# Substitutions in a minibinder against a bacterial Fido domain-containing protein

Target sequence: MIDHAEEPLTEDITKELHRILKQGTKDSTLARFAVGDYKKRANVVGGKATAKSGEVPTRMNSLLLRYEALDTVSIETIIEFHYNFERIHPFQDGNGRVGRLVALKECLRYDIVPFIIEDSKKAFYYRGLSEWETEKGYLTDTCLAMDRIPSKN

Starting binder: QSFYFASLLFDDEDDSAENIAAALSYILKFSKGNEEIRKVVKEFMEQLVEEARRRREEEKEEEEEEEEEE

The two are predicted to dock like this:
């Protein structure tokens, strides 16, 4: 059974989040920053190439179609989507924050309880992203260990 | 509390608390309307805003000290 959601995740939703994050900045008036639109120039993440700017609409459409075709959505599904979103890196800047906001939105859409990641555990998240292509379980296991908030003093 | 809430708090690329709050308000439109989840998001949003404000105050103090040292 497809999990119920009032609206599917769309390219327009991701662009709107980017626009909201950048509204009112000087960058919002400069075309090279493409606020609310996909990137116009190639960029890199951690020394790795991302999708070429001309490929972004096709890559994002394919990602969203695959995601929305899933029978069920879980926290692992959302984490995989997040990884693939960051590999495309569709915006000129702000991809990390937009990608994390989309993941939060999808948790709320599917009634998945959010959890807190403390600052001291942020490195596990980034390492999991960096190692996904050699070991998919590293990111998902790291995130599942963080699904249950550890005790805090 | 979100898996990614803390990551937003520790990402200093954009310290506009107003824009982060607007983004969270937009995201809540897609929720299933669970009032407990909405409360958690609002509380976390308040934490983000307060942290950004505190960091901005620290930057002001550092700038004033640098101007005096010139």
């Amino acid at each position: 059974m497809i999990d119920h959601a009032e609206e599917p995740l769309t390219e327009d939703i991701t662009k709107e989040l980017h626009r909201i994050l950048k509204q009112g900045t000087k960058d919002s008036t400069l075309a090279r920053f493409a606020v609310g639109d996909y990137k116009k120039r190639a960029n890199v993440v951690g020394g790795k190439a991302t999708a070429k700017s001309g490929e972004v609409p096709t890559r994002m459409n394919s990602l969203l179609l695959r995601y929305e075709a899933l029978d069920t959505v879980s926290i692992e599904t959302i984490i995989e989507f997040h990884y693939n979103f960051e590999r495309i890196h569709p915006f000129q800047d702000g991809n990390g924050r937009v990608g994390r906001l989309v993941a939060l939105k999808e948790c709320l859409r599917y009634d998945i309880v959010p959890f807190i990641i403390e600052d001291s555990k942020k490195a596990f998240y980034y390492r999991g992203l960096s190692e996904w292509e050699t070991e998919k379980g590293y990111l998902t296991d790291t995130c599942l260990a963080m699904d249950r908030i550890p005790s805090k003093n | 509390q979100s898996f990614y809430f803390a990551s937003l708090l520790f990402d200093d690329e954009d310290d506009s608390a107003e824009n982060i709050a607007a983004a969270l308000s937009y995201i809540l439109k897609f929720s299933k309307g669970n009032e407990e989840i909405r409360k958690v998001v609002k509380e976390f949003m308040e934490q983000l805003v307060e942290e950004a404000r505190r960091r901005r105050e620290e930057e002001k103090e550092e700038e004033e000290e640098e101007e005096e040292e010139e």

All structures and effects described here come from computation, and none has been measured in an experiment.

## Round 1: Lys32Pro

What does proline do in the loop between the binder's helices?

Prediction: Lys32Pro scores level with the starting design. Lysine's contacts with target Arg109 and Asp111 give way to faint ones with target Ile2 and His4, suggesting that lysine is dispensable. The starting design remains the parent, the best design so far, until a variant scores above it.

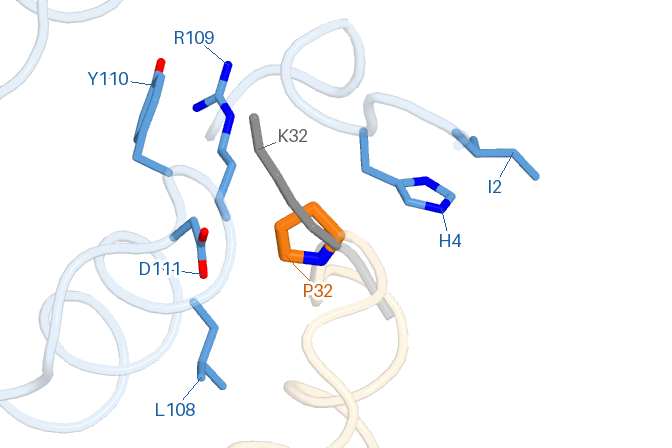
Lys32Pro near target Arg109 and Asp111, with the old side chain gray, the new one orange and target residues blue. In every panel, a dashed line is a polar contact in that particular model; the description keeps to bonds found in a majority of the models.

## Round 2: Ile37Lys

How does a positive charge fare in the binder's second helix?

Prediction: Ile37Lys is neutral. Lysine keeps isoleucine's contact with target Leu108 and adds a salt bridge to target Asp111. The cost of drawing charges out of water may offset their attraction.

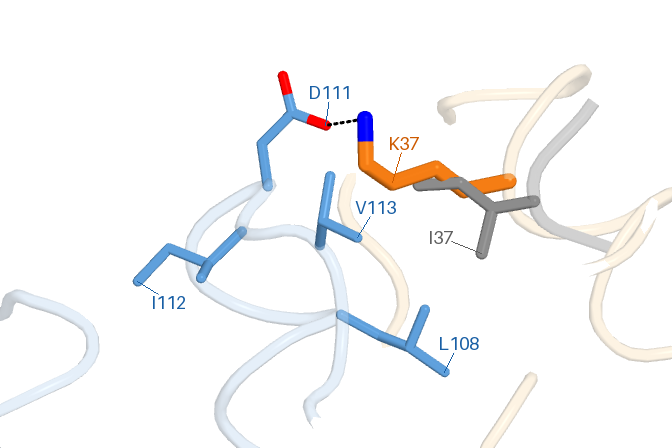
Ile37Lys beside target Leu108 and Asp111.

## Round 3: Phe5Glu, Ile27Asp and Phe30Leu

What happens when two acids and a leucine replace three hydrophobic binder residues?

Prediction: Together, Phe5Glu, Ile27Asp and Phe30Leu score far below the parent. In the parent, loop residue Phe5 meets target Leu104. On the first helix, Ile27 nestles among target Leu17, Leu101, Leu104 and Lys105, while Phe30 meets target Glu7, Ile13 and Lys105. The variant cannot be placed reliably. Burying charge against leucines is a plausible cause, though no substitution is tested alone.

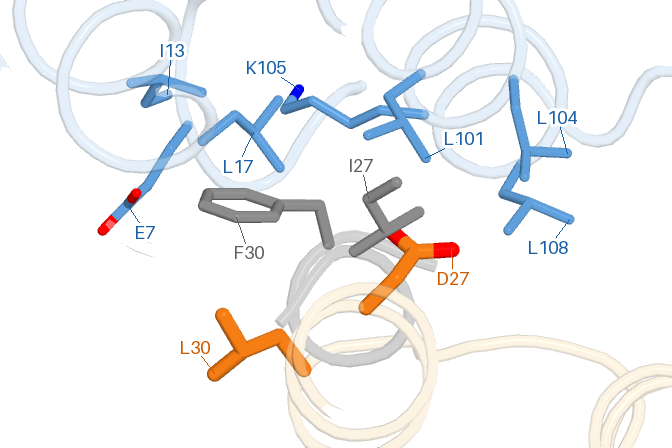
Phe30Leu and Ile27Asp laid onto the parent's pose, near target Ile13, Leu17, Leu101 and Leu104.

## Round 4: Phe10Leu

Does the aromatic ring at binder loop position 10 matter?

Prediction: Phe10Leu leaves expected affinity about the same. Phenylalanine rests against target Lys122, whereas leucine finds no lasting partner, so that contact probably contributes little.

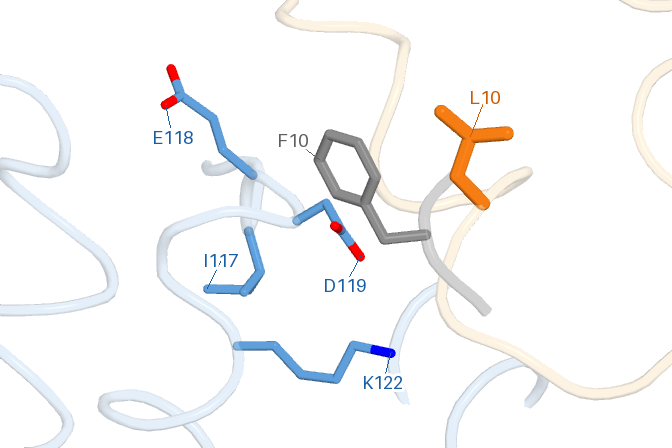
Phe10Leu with target Asp119 and Lys122.

## Round 5: Phe5Tyr, Phe30Ile and Ile37Asn

What follows from changing the binder's opening loop and both helices at once?

Prediction: With Phe5Tyr, Phe30Ile and Ile37Asn, the binder is predicted to bind more tightly and becomes the parent. The pose shifts, position 5 leaves target Leu104, and Ile30 retains target Ile13 and Lys105 but not Glu7. Asn37 trades target Leu108 for contact with Pro114 and a hydrogen bond to the Ile112 backbone, while binder Asn34 gains a backbone hydrogen bond with target Asp111. An amide suits exposed backbone, which may help, but the credit belongs to the set.

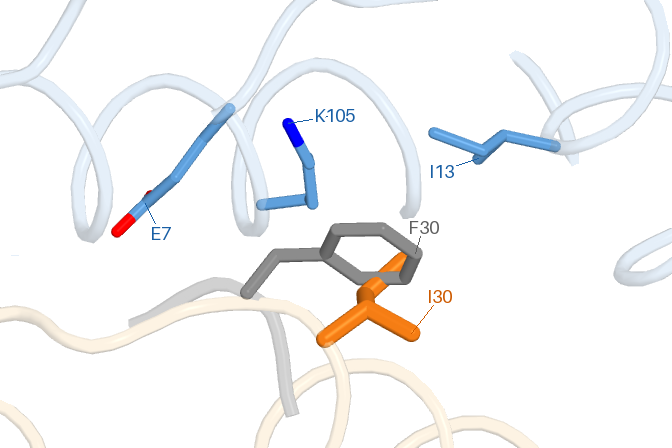
Phe30Ile beside target Glu7, Ile13 and Lys105.

## Round 6: Val40Leu

How does a longer side chain do on the binder's second helix?

Prediction: Val40Leu makes no appreciable difference. Both residues touch target Ile149, and the extra carbon reaches no new partner.

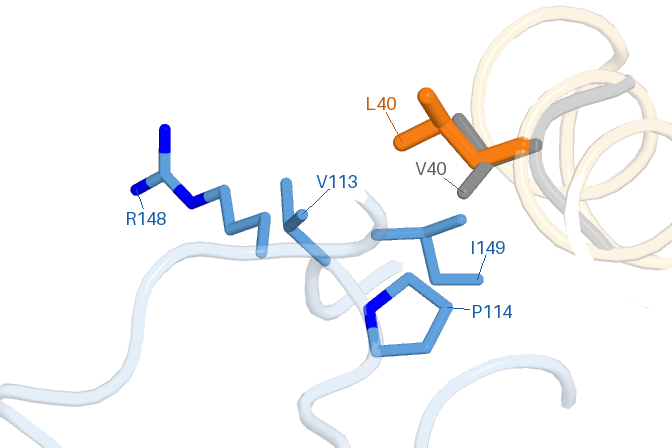
Val40Leu near target Pro114 and Ile149.

## Round 7: Phe3Ala, Leu9Arg and Asp12Phe

How does the binder's opening loop respond to three changes in chemistry?

Prediction: Phe3Ala, Leu9Arg and Asp12Phe score on a par with the parent. Position 3 has no stable contact either way. Leu9's contact with target Leu101 and Asp12's salt bridge to target Arg97 both disappear, suggesting that neither is essential.

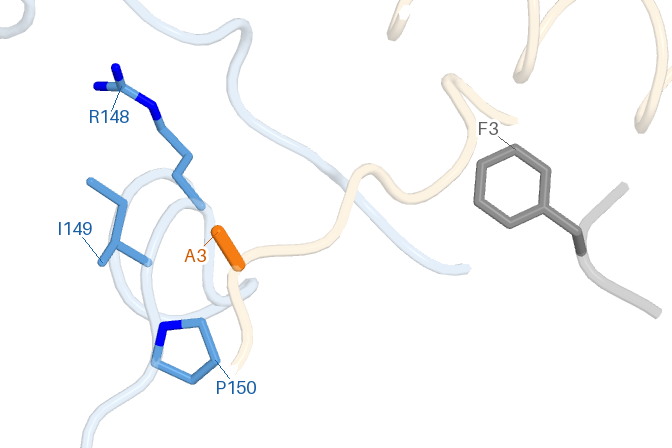
Phe3Ala near target Arg148, Ile149 and Pro150, with the old binder laid onto the new pose.

## Round 8: Ala6Arg

What does a long, charged side chain do at binder loop position 6?

Prediction: The effect of Ala6Arg is negligible. Both residues form a backbone-to-backbone hydrogen bond with target Asp119, an interaction that does not involve the side chain.

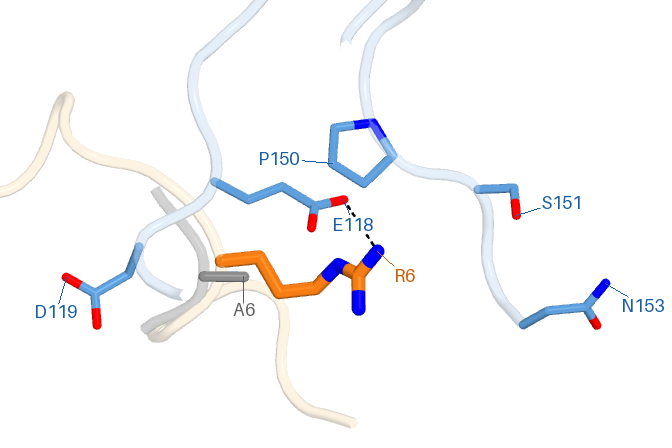
Ala6Arg beside target Glu118 and Asp119.

## Round 9: Tyr26His

What comes of a smaller ring on the binder's first helix?

Prediction: Tyr26His is expected to leave affinity largely unchanged. Histidine keeps target Glu16 and Ile20 but loses Leu17, while binder Ala23 picks up target Leu101. The smaller ring apparently covers enough of this surface.

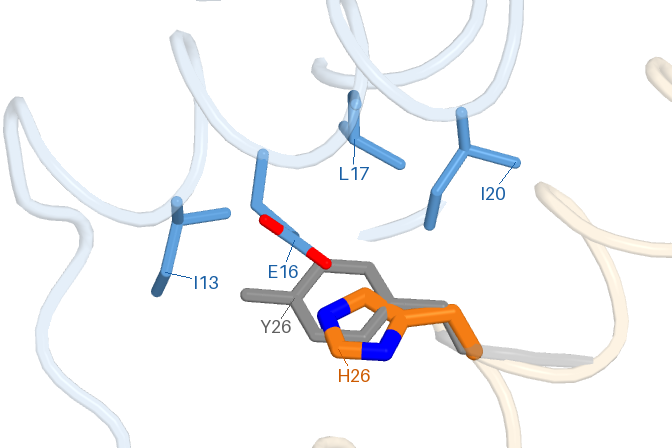
Tyr26His against target Glu16, Leu17 and Ile20.

## Round 10: Ile27Leu

Does side-chain branching matter at binder position 27?

Prediction: Ile27Leu roughly ties with the parent. Both isomers sit against target Leu17, Leu101, Leu104 and Lys105, consistent with a patch that accepts either hydrophobic shape at this size.

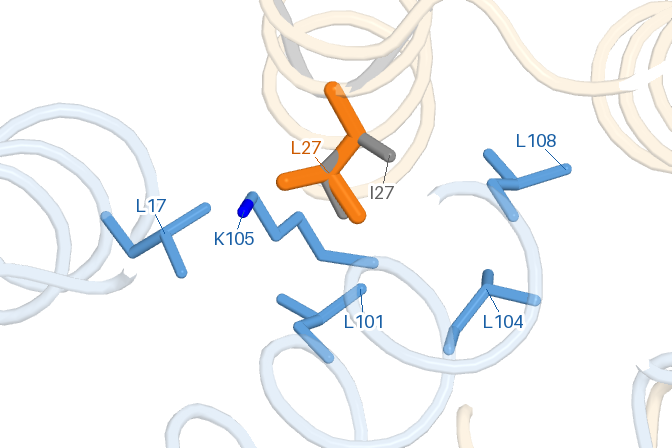
Ile27Leu among target Leu17, Leu101, Leu104 and Lys105.

## Round 11: Val40Ile and Glu46Arg

What do added bulk and a charge reversal do on the binder's second helix?

Prediction: Val40Ile with Glu46Arg is neutral. Ile40 gives up valine's contact with target Ile149 and only grazes target Val113 and Pro114. Position 46 has no persistent target partner with either charge.

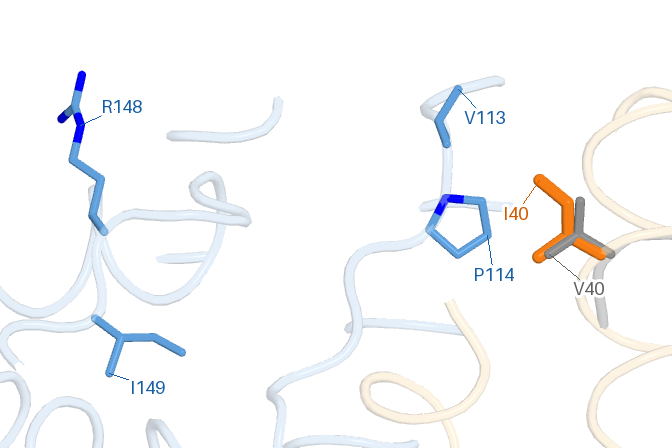
Val40Ile near target Val113, Pro114 and Ile149.

## Round 12: Asp12Ala, Phe44Met and Glu64Ala

What if the binder exchanges two acids for alanine and a ring for a flexible chain?

Prediction: Asp12Ala, Phe44Met and Glu64Ala score about the same as the parent. Ala12 loses the salt bridge to target Arg97. On the second helix, Met44 keeps target Ile116 and adds Leu104, while position 64 remains unengaged. The changes may cancel, or each may matter little.

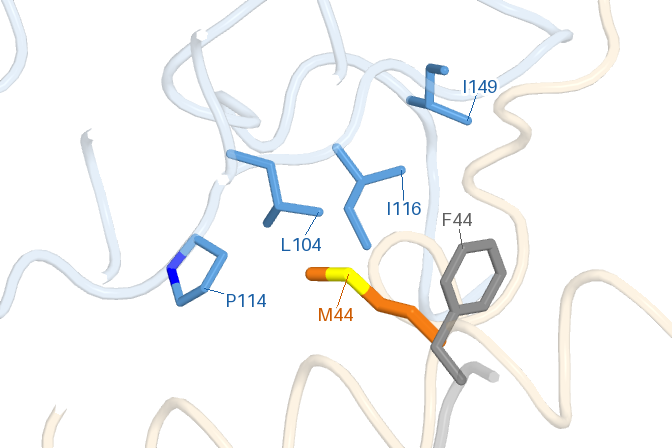
Phe44Met beside target Leu104 and Ile116.

## Round 13: Leu8Asn and Phe44Trp

How does a polar loop residue combine with a larger ring on the binder's second helix?

Prediction: Modelled affinity holds steady with Leu8Asn and Phe44Trp. Leu8 lies against target Arg100, Ile117, Lys122 and Tyr125, with backbone hydrogen bonds to the first two. Asn8 keeps none of this, while Trp44 still meets target Ile116. The pose shifts and binder Tyr5 reaches target Val45, but the contacts do not clearly explain why the loss costs so little.

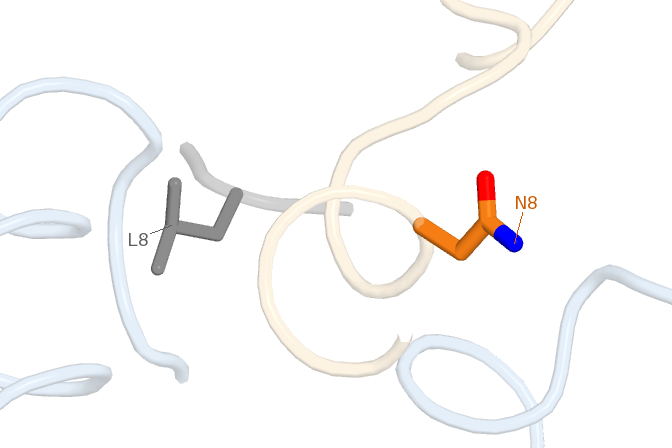
Leu8Asn with the old binder laid onto the new pose and no target residue near enough to draw.

## Round 14: Leu8Asp and Asn19Trp

What about an acid in the binder's loop and tryptophan on its first helix?

Prediction: Leu8Asp and Asn19Trp bring no clear change. In a shifted pose, Asp8 forms a salt bridge with target Lys122 but lies near the like charge of target Asp119. Trp19 replaces asparagine's hydrogen bonds to the backbone of target Leu21 and Gln23 with packing against those residues and Gly24. These trades may balance.

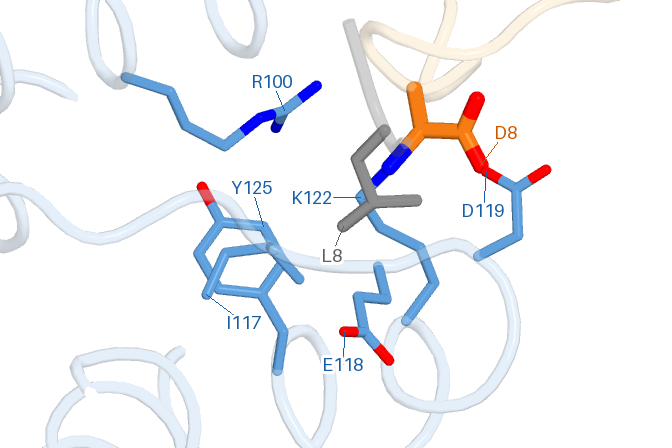
Leu8Asp near target Asp119 and Lys122.

## Round 15: Leu24Met

Does a more flexible side chain on the binder's first helix make a difference?

Prediction: Leu24Met scores alongside the parent. Although the pose moves, methionine keeps leucine's contact with target Leu104 and seems to fill the same hydrophobic role.

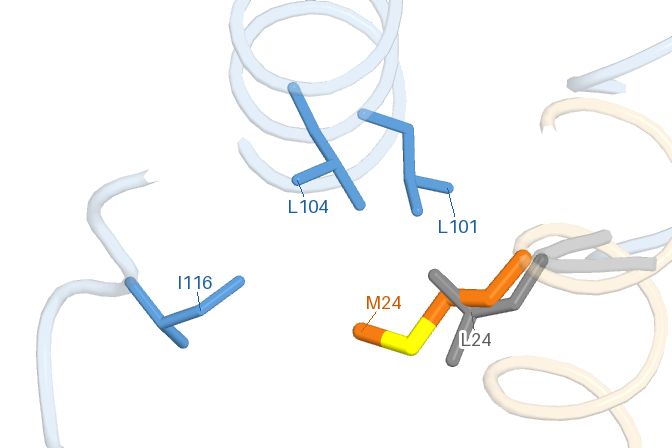
Leu24Met with target Leu101, Leu104 and Ile116.

## Round 16: Leu9Tyr, Ile27Phe and Phe44Val

What results from adding two rings to the binder and removing another?

Prediction: Leu9Tyr, Ile27Phe and Phe44Val are expected to reduce affinity, so the round 5 parent stays. Tyr9 loses target Leu101, and Val44 keeps target Ile116. Phe27 retains target Leu104 and Lys105 but leaves Leu17 and Leu101 for Leu108. The ring may fit this patch poorly, although the other substitutions could also be responsible.

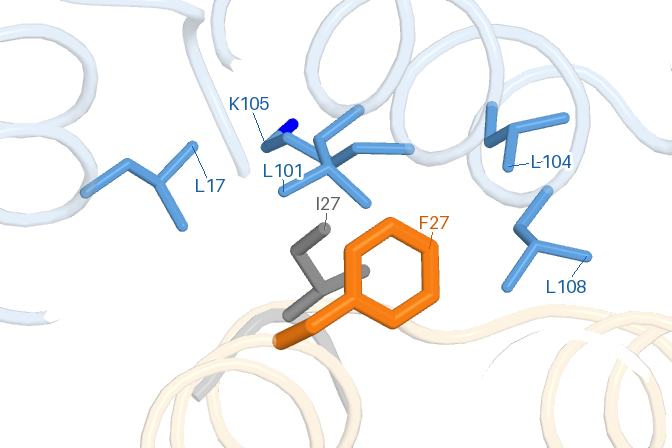
Ile27Phe among target Leu17, Leu101, Leu104 and Leu108.

## Round 17: Leu8Tyr and Phe10Lys

How do tyrosine and lysine fare in the binder's opening loop?

Prediction: The predicted effect of Leu8Tyr with Phe10Lys is positive, and both carry forward. Tyr8 exchanges leucine's contacts around target Arg100 and Ile117 for target Arg97. Position 10, previously unengaged, gains a backbone hydrogen bond with target Asp119, as does binder Ser7, and binder Leu9 forms one with target Arg97. The benefit may come from a reseated loop and cannot be assigned to either substitution alone.

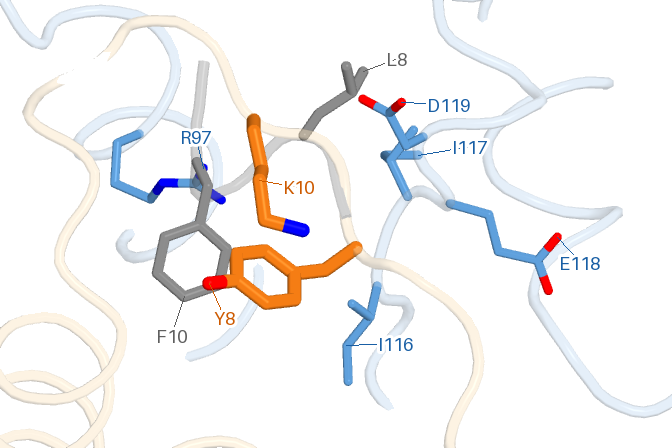
Leu8Tyr and Phe10Lys near target Arg97 and Asp119, with the old binder laid onto the new pose.

## Round 18: Asp15Arg

What does reversing a charge just before the binder's first helix do?

Prediction: Asp15Arg is expected to enhance affinity and is kept. Aspartate's salt bridge to target Arg97 disappears, and arginine lies against target Gly24. As the pose shifts, the new Ser7 and Leu9 bonds are lost, but binder Tyr4 hydrogen-bonds to target Glu118 and pairs backbones with target Asp119. The gain may therefore be indirect, arising from the loop's new placement.

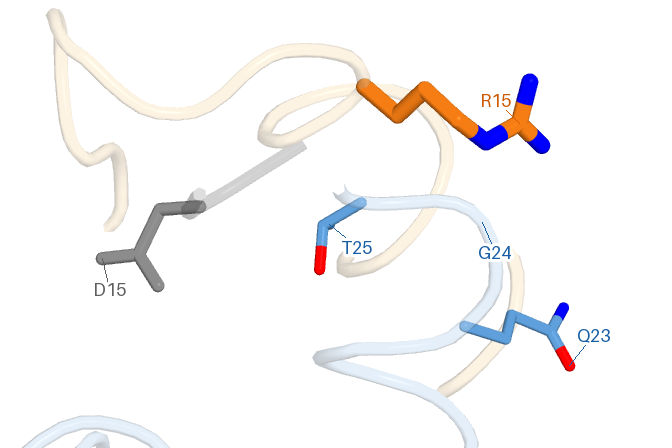
Asp15Arg near target Gln23, Gly24 and Thr25, with the old binder laid onto the new pose.

## The final design

The best design carries Phe5Tyr, Leu8Tyr, Phe10Lys, Asp15Arg, Phe30Ile and Ile37Asn. It scores far above the start, and its interface is predicted with confidence.

Final binder: QSFYYASYLKDDEDRSAENIAAALSYILKISKGNEENRKVVKEFMEQLVEEARRRREEEKEEEEEEEEEE

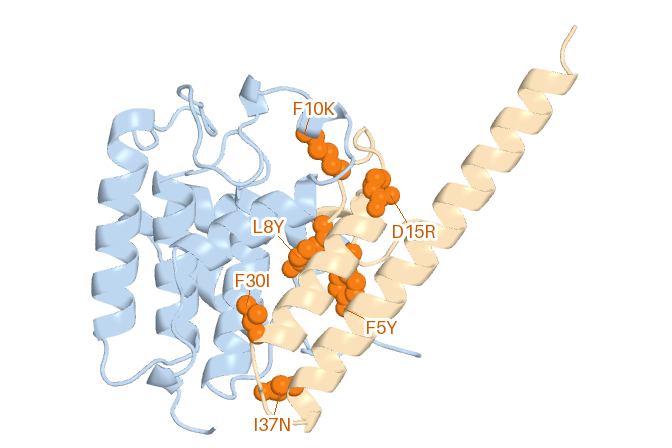
The final complex, with the target pale blue, the binder pale orange and side chains that differ from the start as orange spheres.

## What this target wants from a binder

The predictions favor a hydrophobic helical face, with binder Ala23, Leu24, Tyr26, Ile27 and Ile30 covering target Ile13, Leu17, Ile20, Leu101 and Leu104. Position 27 suits isoleucine or leucine, position 24 also accepts methionine, and position 26 accepts histidine. Binder Val40, Val41 and Phe44 extend this surface toward target Leu108, Pro114 and Ile116, with some freedom of size at 40 and 44.

Around that core, the favored design uses polar contacts. Binder Asn19 and Asn37 hydrogen-bond to target backbone, although tryptophan at 19 is tolerated in combination. Binder tyrosines 4, 5 and 8 line target Ile116 to Asp119, binder Lys10 pairs with target Asp93, and binder Glu13 pairs with target Lys22 and Arg97. At binder position 15, arginine is preferred to aspartate.

The predictions argue against a charge or a bulky ring at binder position 27, with the caution that both appear only in combined substitutions. They also discourage choosing a residue for a salt bridge alone, since adding one can be neutral and giving one up can accompany a gain.